Design review of an antibody Fv against a Phytophthora parasitica protein

The binder covers a surface of helices, strands and loops where acidic and basic side chains lie among a few nonpolar and aromatic ones. It belongs to a DNA primase/nucleoside triphosphatase C-terminal domain-containing protein from Phytophthora parasitica, and the sequence used may be a single domain. All structures and binding effects described here are inferred by computation, and none is observed.

Target sequence: MTTASNEGIVNYVNELKESGLNGIVHTESQGQYRVERDIMYQHYQRWCETAGEVPDKRSKFCEKLSKLDKRITFKRYKESGATPYGFFFPIDFNQV

Starting Fv: VH: DVQLQESGPSLVKPSQTLSLTCSVTGDSVTNRSWSWIRKFPGNRLEYMGYVLTNGYPIYNPSLKSRISITRDTSKNQYYLDLNSVTTEDTATYYCANRHQAYWGQGTLVTVSA VL: DIVLTQSPATLSVTPGNSVSLSCRASQSVKNELHWYQQKSHESPRLLIKYVTELESGIPSRFSGSGSGTDFTLSINSVETEDFGMYFCQQSDDTTYTFGGGTKLEIK

The two are predicted to dock like this:
């Protein structure tokens, strides 16, 4: 059985689809919402704590999150002399 | 342009708390993630930890409950507190933004009885 | 923690010759490997980010390569201002770590 950590992330994504990015620091950029990688991971960790789930490590979380919903993309972006990683969401992510 | 300046004591006694300040000019302390890095005698570097743009700190587990990184948006500063120091904490301490474009000059802190 | 092992510890070179510095990770760090230089009496400075990306203002004689666990910093035709310490650093985990460093010195 290899699905335990996948179930936690799946539940997290499903709750994101319900709540959107409420309570997550994000920036609107070029018609999308952008969340910096570590801001997103910290929110996921806090959700896991409340949900009684064991969080995946950050690298695994980042690998899986965008695969669970095609509307979420994970890429580097330019910001003030740096190129951090971030997750990008359509503005209507939770309006379905 | 962004500039960083470390300040604090150069000498701390064992068992005390080492407290350093990084003063940031040229940008708001809330706009970037900021870090503390130290260099030991013998040229070994350690990434001590950093604070995210939302204020949440991430620490090197080797420093566990001894370390605290905080910030003050009204003074545009961020801080390092390292509790219960020993002579092995003697190092040059640097403040820097997490993605390494800007560094302070470094400050040597000696832990000695 | 992810351990980064740099070799050699010291590398002596005559200016004009080329060198390669090795960094090996205890587990895959994917592309999250960065290189820093620290000259005597200076703060560290970023040379290369994400294995191969040369930081703005860094001479093109510096280059990086590798993936996963094995990484190389190459300096083509070493100049006198290049002598000093070189460190690799990984950001694949939320706990960042540095390698032990390679000292580049004049032969």
């Amino acid at each position: 059985m290899t699905t335990a950590s996948n179930e936690g992330i799946v539940n997290y994504v499903n709750e994101l689809k319900e709540s959107g990015l409420n309570g997550i620091v994000h920036t609107e950029s070029q018609g999308q919402y952008r969340v910096e990688r570590d801001i997103m991971y910290q929110h996921y960790q806090r959700w896991c704590e409340t949900a009684g789930e064991v969080p995946d490590k950050r690298s695994k979380f980042c690998e899986k999150l965008s695969k669970l919903d095609k509307r979420i993309t994970f890429k580097r972006y330019k910001e003030s002399g740096a190129t951090p990683y971030g997750f990008f969401f359509p503005i209507d992510f939770n309006q379905v | 342009d962004v500039q960083l300046q470390e300040s604090g004591p150069s000498l701390v006694k064992p068992s005390q708390t080492l407290s350093l300040t990084c003063s940031v000019t040229g940008d708001s302390v809330t706009n970037r993630s900021w870090s503390w890095i130290r260099k030991f005698p013998g040229n070994r570097l350690e990434y001590m930890g950093y604070v995210l743009t939302n204020g949440y700190p991430i620490y090197n587990p080797s420093l566990k409950s001894r370390i605290s990184i905080t910030r003050d948006t009204s003074k545009n500063q961020y801080y390092l507190d390292l509790n219960s120091v020993t002579t092995e904490d003697t190092a040059t301490y640097y403040c820097a933004n997490r993605h390494q474009a800007y560094w302070g000059q470094g400050t040597l802190v000696t832990v000695s009885a | 923690d992810i351990v980064l092992t740099q070799s050699p510890a010291t590398l002596s070179v005559t200016p004009g010759n080329s060198v390669s510095l090795s960094c090996r990770a205890s587990q895959s760090v994917k592309n999250e490997l960065h290189w820093y230089q620290q000259k005597s009496h200076e703060s560290p400075r970023l040379l290369i980010k994400y294995v191969t990306e040369l930081e703005s203002g860094i001479p093109s004689r510096f280059s990086g390569s590798g993936s996963g666990t094995d990484f190389t910093l190459s300096i083509n035709s070493v100049e006198t201002e290049d002598f000093g310490m070189y460190f690799c650093q990984q950001s694949d985990d939320t706990t960042y770590t540095f390698g032990g460093g390679t000292k580049l010195e004049i032969k």

Binder residues carry H: for the heavy chain or L: for the light chain, and target residues have no prefix. Numbering is sequential along each chain and follows no antibody scheme. Each round alters the running best, initially the starting Fv, and is compared with it.

Round 1 combines H:R32K, H:L52R, L:E32S and L:Y96Q, and is far inferior by the score. The variant has no reliable placement on the target. In the running best, H:R32 hydrogen bonds to the S80 backbone, H:L52 rests against D38 and I39, L:E32 forms a salt bridge with R37, and L:Y96 grazes D38 and R58. Serine cannot keep the salt bridge, and arginine brings charge beside nonpolar I39, but no single replacement can be blamed.

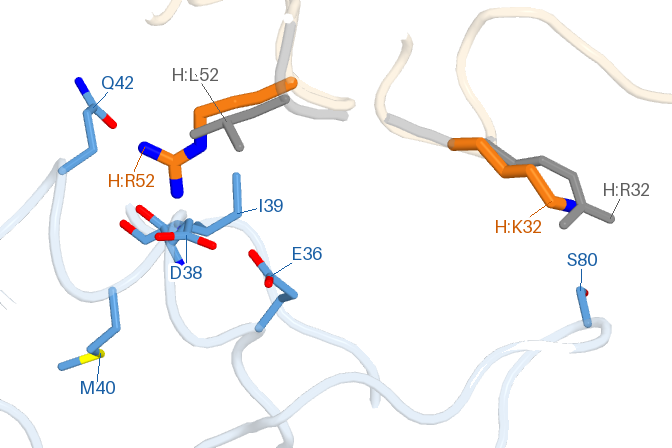
H:L52R and H:R32K laid onto the earlier pose near D38, I39 and S80, with old side chains gray, new ones orange and target residues blue. Each close-up shows one of several predicted models, with close polar atoms joined by dashes; a bond that most other predictions lack is treated as absent in the text.

Round 2 makes L:E32W alone, which the score finds far inferior. The CDR-L1 glutamate pairs with R37, whereas the tryptophan lies against N22 and G23 in a different pose. A bulky, neutral ring cannot balance the arginine's charge, and the shift suggests that the glutamate helps position the whole Fv.

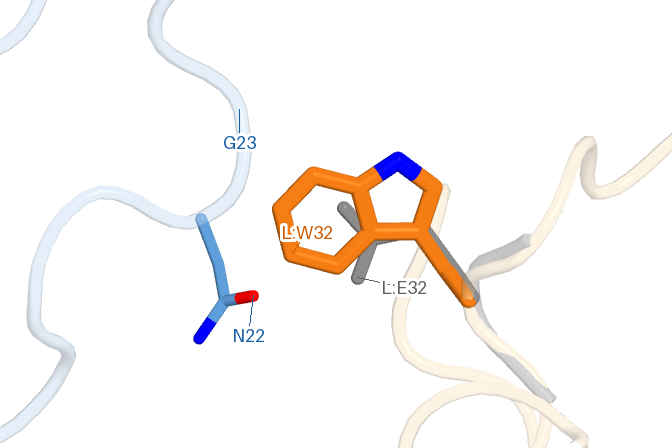
L:E32W beside N22 and G23, with the old binder laid onto the new pose.

Round 3 tries L:E32L, and the variant is far inferior by the score. The salt bridge to R37 gives way to no dependable pose at all. Leucine is much nearer to glutamate in size, so the missing carboxylate explains both single replacements better than bulk does.

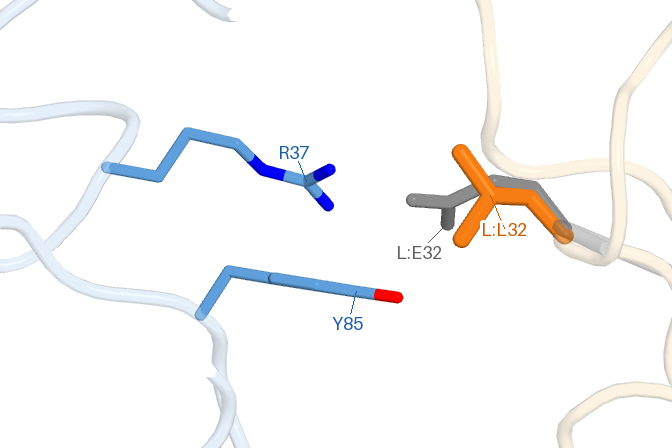
L:E32L laid onto the earlier pose near R37 and Y85.

In round 4, H:T53Y is inferior by the score. The CDR-H2 threonine only brushes I39, while the tyrosine leans on E36. The contacts do not explain the decline, though they show that a fuller contact need not make a better design.

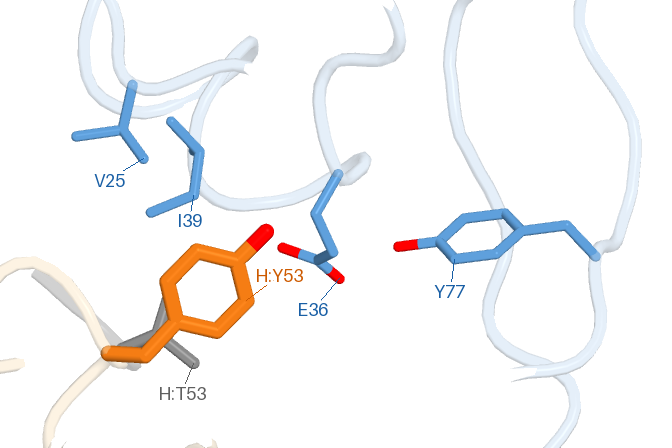
H:T53Y among V25, E36, I39 and Y77.

Round 5 brings together H:L52H, H:Y56Q, L:S91T and L:T94E, and by the score it is inferior. H:H52 keeps the leucine's contact with I39 but not with D38. H:Q56 merely skims Q42 and its neighbors, where the tyrosine sits firmly on Q42, and L:E94 loosens the threonine's hold on Y41 and R58. H:N54 also leaves I39. In return, L:T91 adds a backbone hydrogen bond with R37 to the one with R58, and H:Y50 and H:I58 reach D38. Looser packing along the target helix plausibly outweighs these gains.

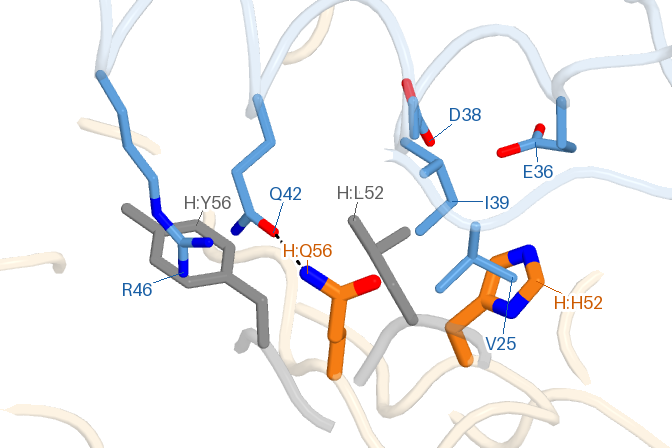
H:L52H and H:Y56Q near D38, I39, Q42 and R46.

Round 6, with H:N31R, H:T53I, H:N54D and H:Q100L, also proves inferior by the score. H:I53 and H:D54 both settle against V25 and I39, but the asparagine's hydrogen bond to Q42 disappears. H:R31 just reaches E79, and position H:100 stays clear of the target. Elsewhere, H:R32, H:Y102 and L:Y50 gain contacts with the loop from S80 to T83. Trading a hydrogen bond for a carboxylate beside nonpolar residues may be the cost, although it is not tested alone.

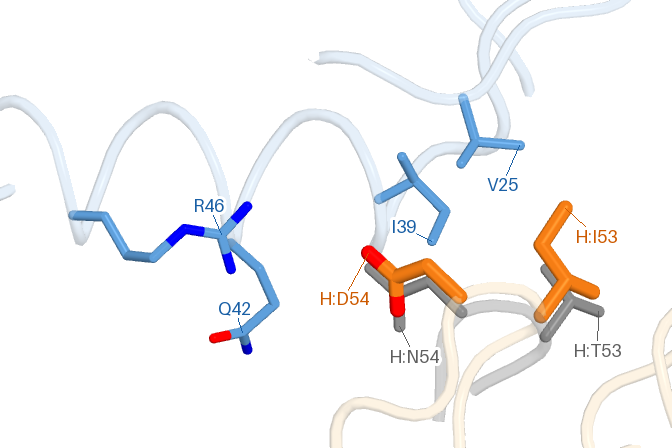
H:N54D and H:T53I near V25, I39, Q42 and R46.

Round 7 makes L:N31K and comes out about level by the score. The asparagine hydrogen bonds to Y85, and the lysine finds no lasting partner. That bond therefore seems to add little to predicted binding, unlike the salt bridge next door. The replacement is not kept.

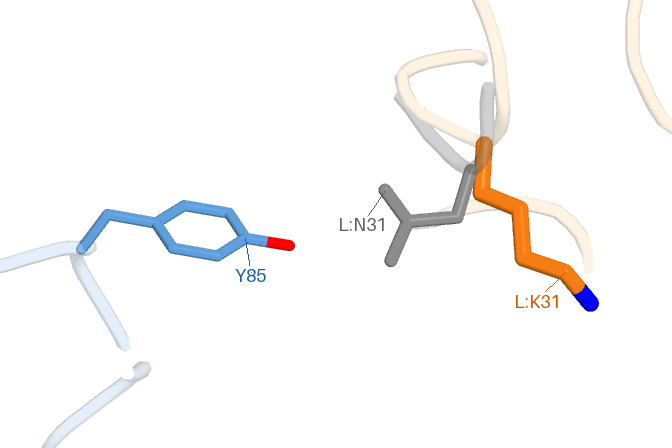
L:N31K beside Y85.

Round 8 joins H:A101T, L:D92E, L:D93S and L:Y96R, and the score rates it far inferior. No trustworthy pose emerges. Beforehand, H:A101 has no steady contact, L:D92 makes a backbone hydrogen bond with R58, and L:D93 and L:Y96 lie at the fringe of that arginine. Removing an acid and adding a base near R58 could be repulsive, but the causes cannot be separated.

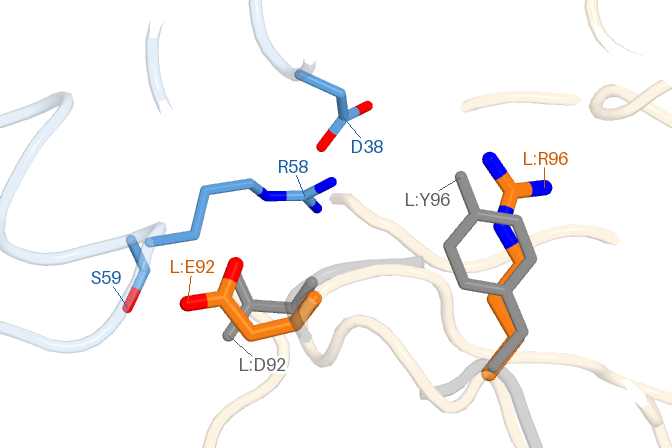
L:D92E and L:Y96R laid onto the earlier pose near D38, R58 and S59.

In round 9, H:N54M, L:E32Q, L:K49Q and L:E53Y together are far inferior by the score. The Fv's position becomes uncertain. The set removes the H:N54 hydrogen bond to Q42 and neutralizes the glutamates that pair with R37 and R76. Any relief from taking the positive framework residue L:K49 away from R76 is evidently too small. Given rounds 2 and 3, losing the charge at L:32 could be enough by itself.

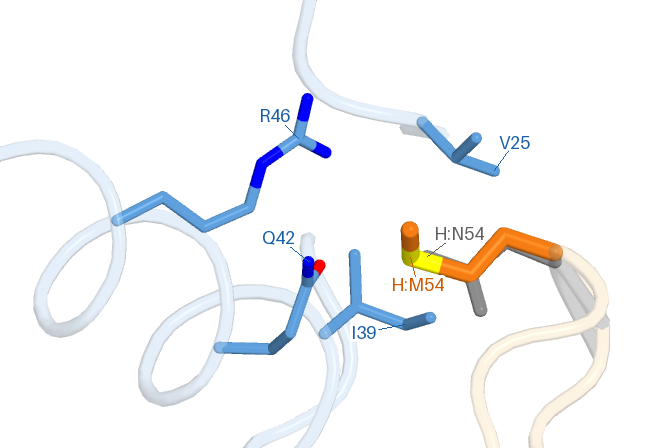
H:N54M laid onto the earlier pose near V25, I39, Q42 and R46.

Round 10 applies H:R32S, H:Y56F, L:Y50L and L:E53F, with a result far inferior by the score. The complex again lacks a credible arrangement. The original heavy-chain residues meet S80 and Q42, while in CDR-L2, L:Y50 lies against R76 and Y85 and L:E53 pairs with R76. Depriving that arginine of both an aromatic face and a countercharge is a plausible cause, though not an isolated one.

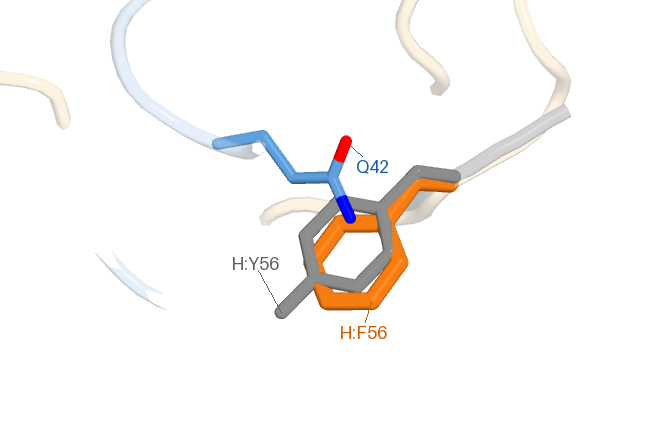
H:Y56F laid onto the earlier pose beside Q42.

Round 11 consists of L:K49F, L:Y50Q, L:D92E and L:D93F. By the score it is far inferior, and its contacts are too uncertain to read. It removes the like charge near R76, but also the ring that covers R76 and Y85, and it alters both aspartates by R58. The lost L:Y50 ring is a suspect shared with round 10.

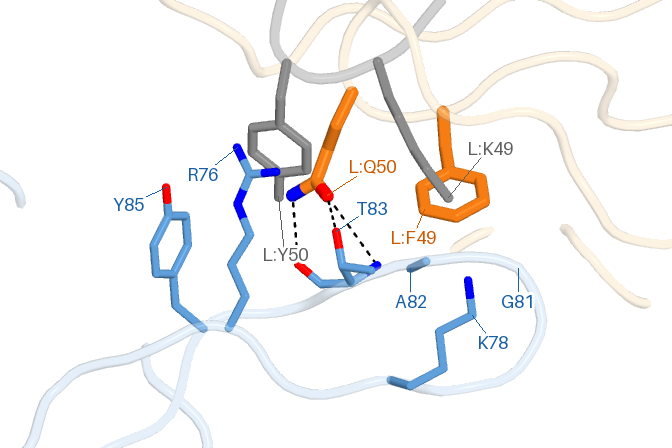
L:Y50Q and L:K49F near R76, K78, T83 and Y85.

Round 12 introduces H:L52G, H:R98Y, L:D92G and L:D93Y, and is far inferior by the score. The model gives no convincing fit. Glycine removes the side chain that covers D38 and I39, and may loosen CDR-L3 beside R58. In CDR-H3, H:R98 gives up its salt bridges with E36 and D38, along with an unfavorable closeness to R58. Which changes do the harm is unresolved.

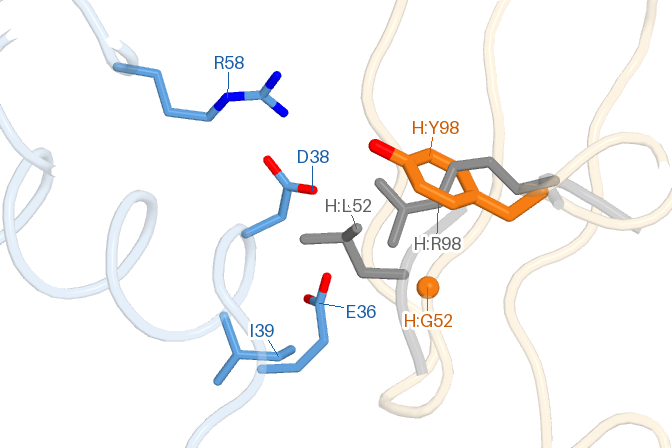
H:R98Y and H:L52G laid onto the earlier pose near E36, D38, I39 and R58.

Round 13 makes L:D93E, which is superior by the score. Where the aspartate hardly reaches R58, the glutamate lies along K57 and S59. It hydrogen bonds to the backbone of R58 and S59 and to the S59 side chain, and its own backbone bonds with R58. The charge is unchanged, so the extra methylene probably supplies the reach that the carboxylate needs. This variant becomes the running best.

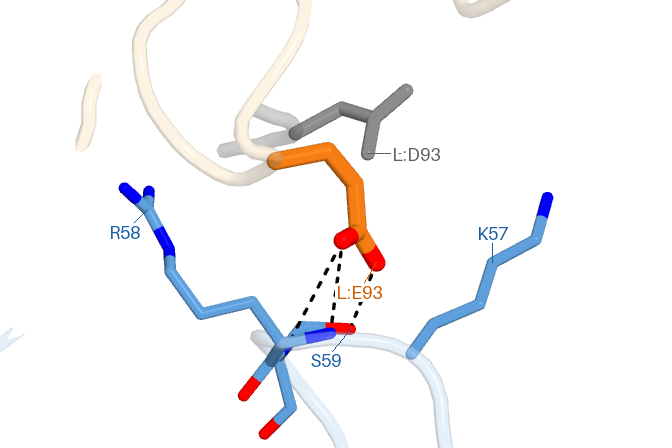
L:D93E beside K57, R58 and S59.

In round 14, L:D92Y leaves the score essentially unchanged. The backbone hydrogen bond with R58 survives, as expected of a bond that needs no particular side chain, and the ring adds contact with S59. However, L:K30 loses a salt bridge with E63, and L:E93 loses its bond to the R58 backbone. These effects appear to cancel, and the aspartate stays.

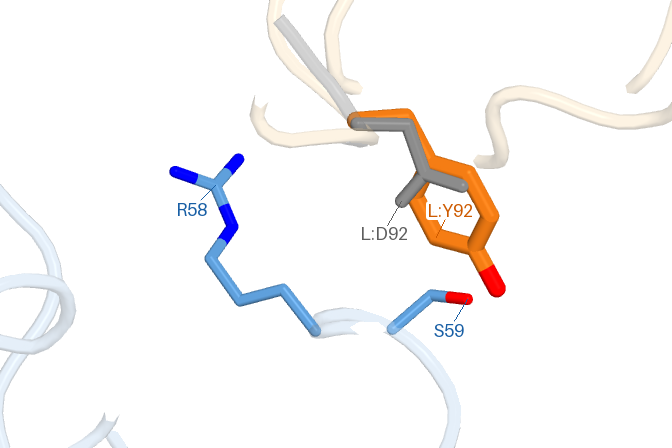
L:D92Y beside R58 and S59.

Round 15 combines H:L52Y, H:Y56R, L:E32R and L:S91Y, which the score marks as far inferior. No pose can be trusted. Larger residues replace the leucine at D38 and I39 and the serine bonded through its backbone to R58, and an arginine replaces the ring at Q42. The clearest suspect is L:E32R, which would set a positive charge opposite R37.

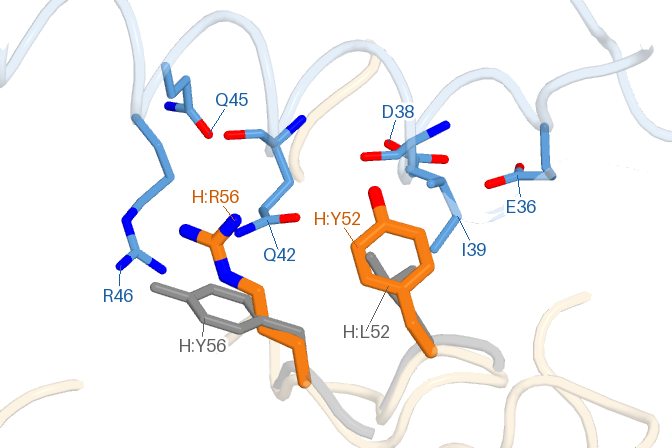
H:L52Y and H:Y56R laid onto the earlier pose near D38, I39, Q42 and R46.

Round 16 tests H:H99Y, and the score is about even. Like the histidine, the tyrosine rests on A82 and P84, and it adds a hydrogen bond to E36. Either ring seems to suit this small nonpolar patch, and the extra bond brings no clear predicted gain. It is not carried forward.

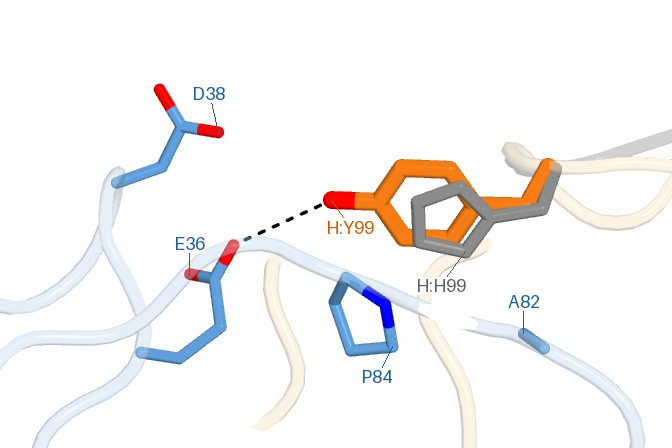
H:H99Y near E36, D38, A82 and P84.

Round 17 groups H:N31R, H:R32G, H:R98Y and H:H99Y, and is superior by the score. H:R31 hydrogen bonds to S80, which the asparagine does not reach, while H:G32 gives up the arginine's bond to the S80 backbone and only grazes E36. H:Y98 exchanges the salt bridges with E36 and D38 for contact with E79, S80 and A82, ending the like-charge approach to R58. H:Y99 keeps P84 but leaves A82. The target's acids find neutral partners, as H:T53 hydrogen bonds to E36 and H:Y50 to D38. Glycine may make room for this rearrangement, but the credit belongs to the set: H:N31R and H:R98Y each appear in an inferior combination, and H:H99Y alone changes little. All four are kept.

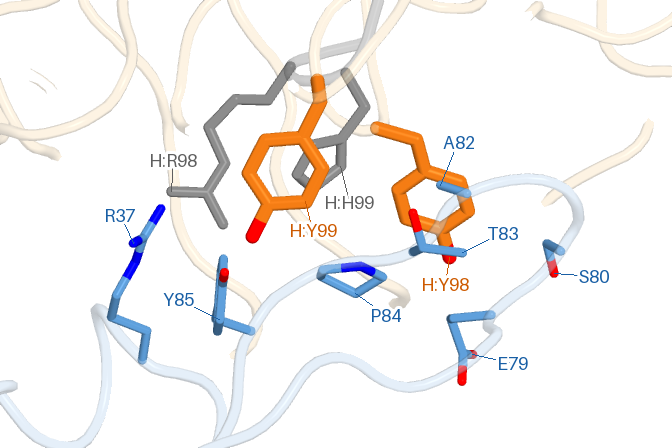
H:H99Y and H:R98Y near E79, S80, A82 and P84.

The round 17 design is the best overall. It carries L:D93E, H:N31R, H:R32G, H:R98Y and H:H99Y, is far superior to the starting Fv by the score, and has a confidently predicted interface.

Final Fv: VH: DVQLQESGPSLVKPSQTLSLTCSVTGDSVTRGSWSWIRKFPGNRLEYMGYVLTNGYPIYNPSLKSRISITRDTSKNQYYLDLNSVTTEDTATYYCANYYQAYWGQGTLVTVSA VL: DIVLTQSPATLSVTPGNSVSLSCRASQSVKNELHWYQQKSHESPRLLIKYVTELESGIPSRFSGSGSGTDFTLSINSVETEDFGMYFCQQSDETTYTFGGGTKLEIK

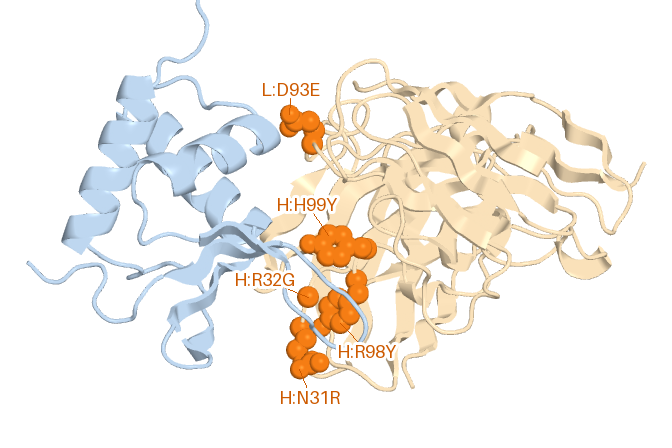
The whole final complex, with the target pale blue, the binder pale orange and the side chains that differ from the start as orange spheres.

The predictions favor a light chain that meets this target's basic patches with well-placed acids. Single replacements support a glutamate at L:32 for R37, and a glutamate over an aspartate at L:93 for the stretch from K57 to S59. Less directly, they favor keeping L:Y50 and L:E53 at R76 and Y85, and L:T94 against Y41 and R58. L:31 and L:92 each tolerate a very different side chain.

On the heavy chain, the predictions favor aromatic rings at H:98 and H:99 against the loop from E79 to P84, together with arginine at H:31 and glycine at H:32. In that setting, hydroxyl groups from H:T53 and H:Y50 serve E36 and D38 without salt bridges. The helix bearing I39 and Q42 appears best matched by leucine at H:52, asparagine at H:54 and tyrosine at H:56, though these are only varied in groups. The predictions weigh against losing the acid at L:32 or placing tyrosine at H:53 and, more tentatively, against adding positive charge near R58 or stripping R76 of its aromatic and acidic partners.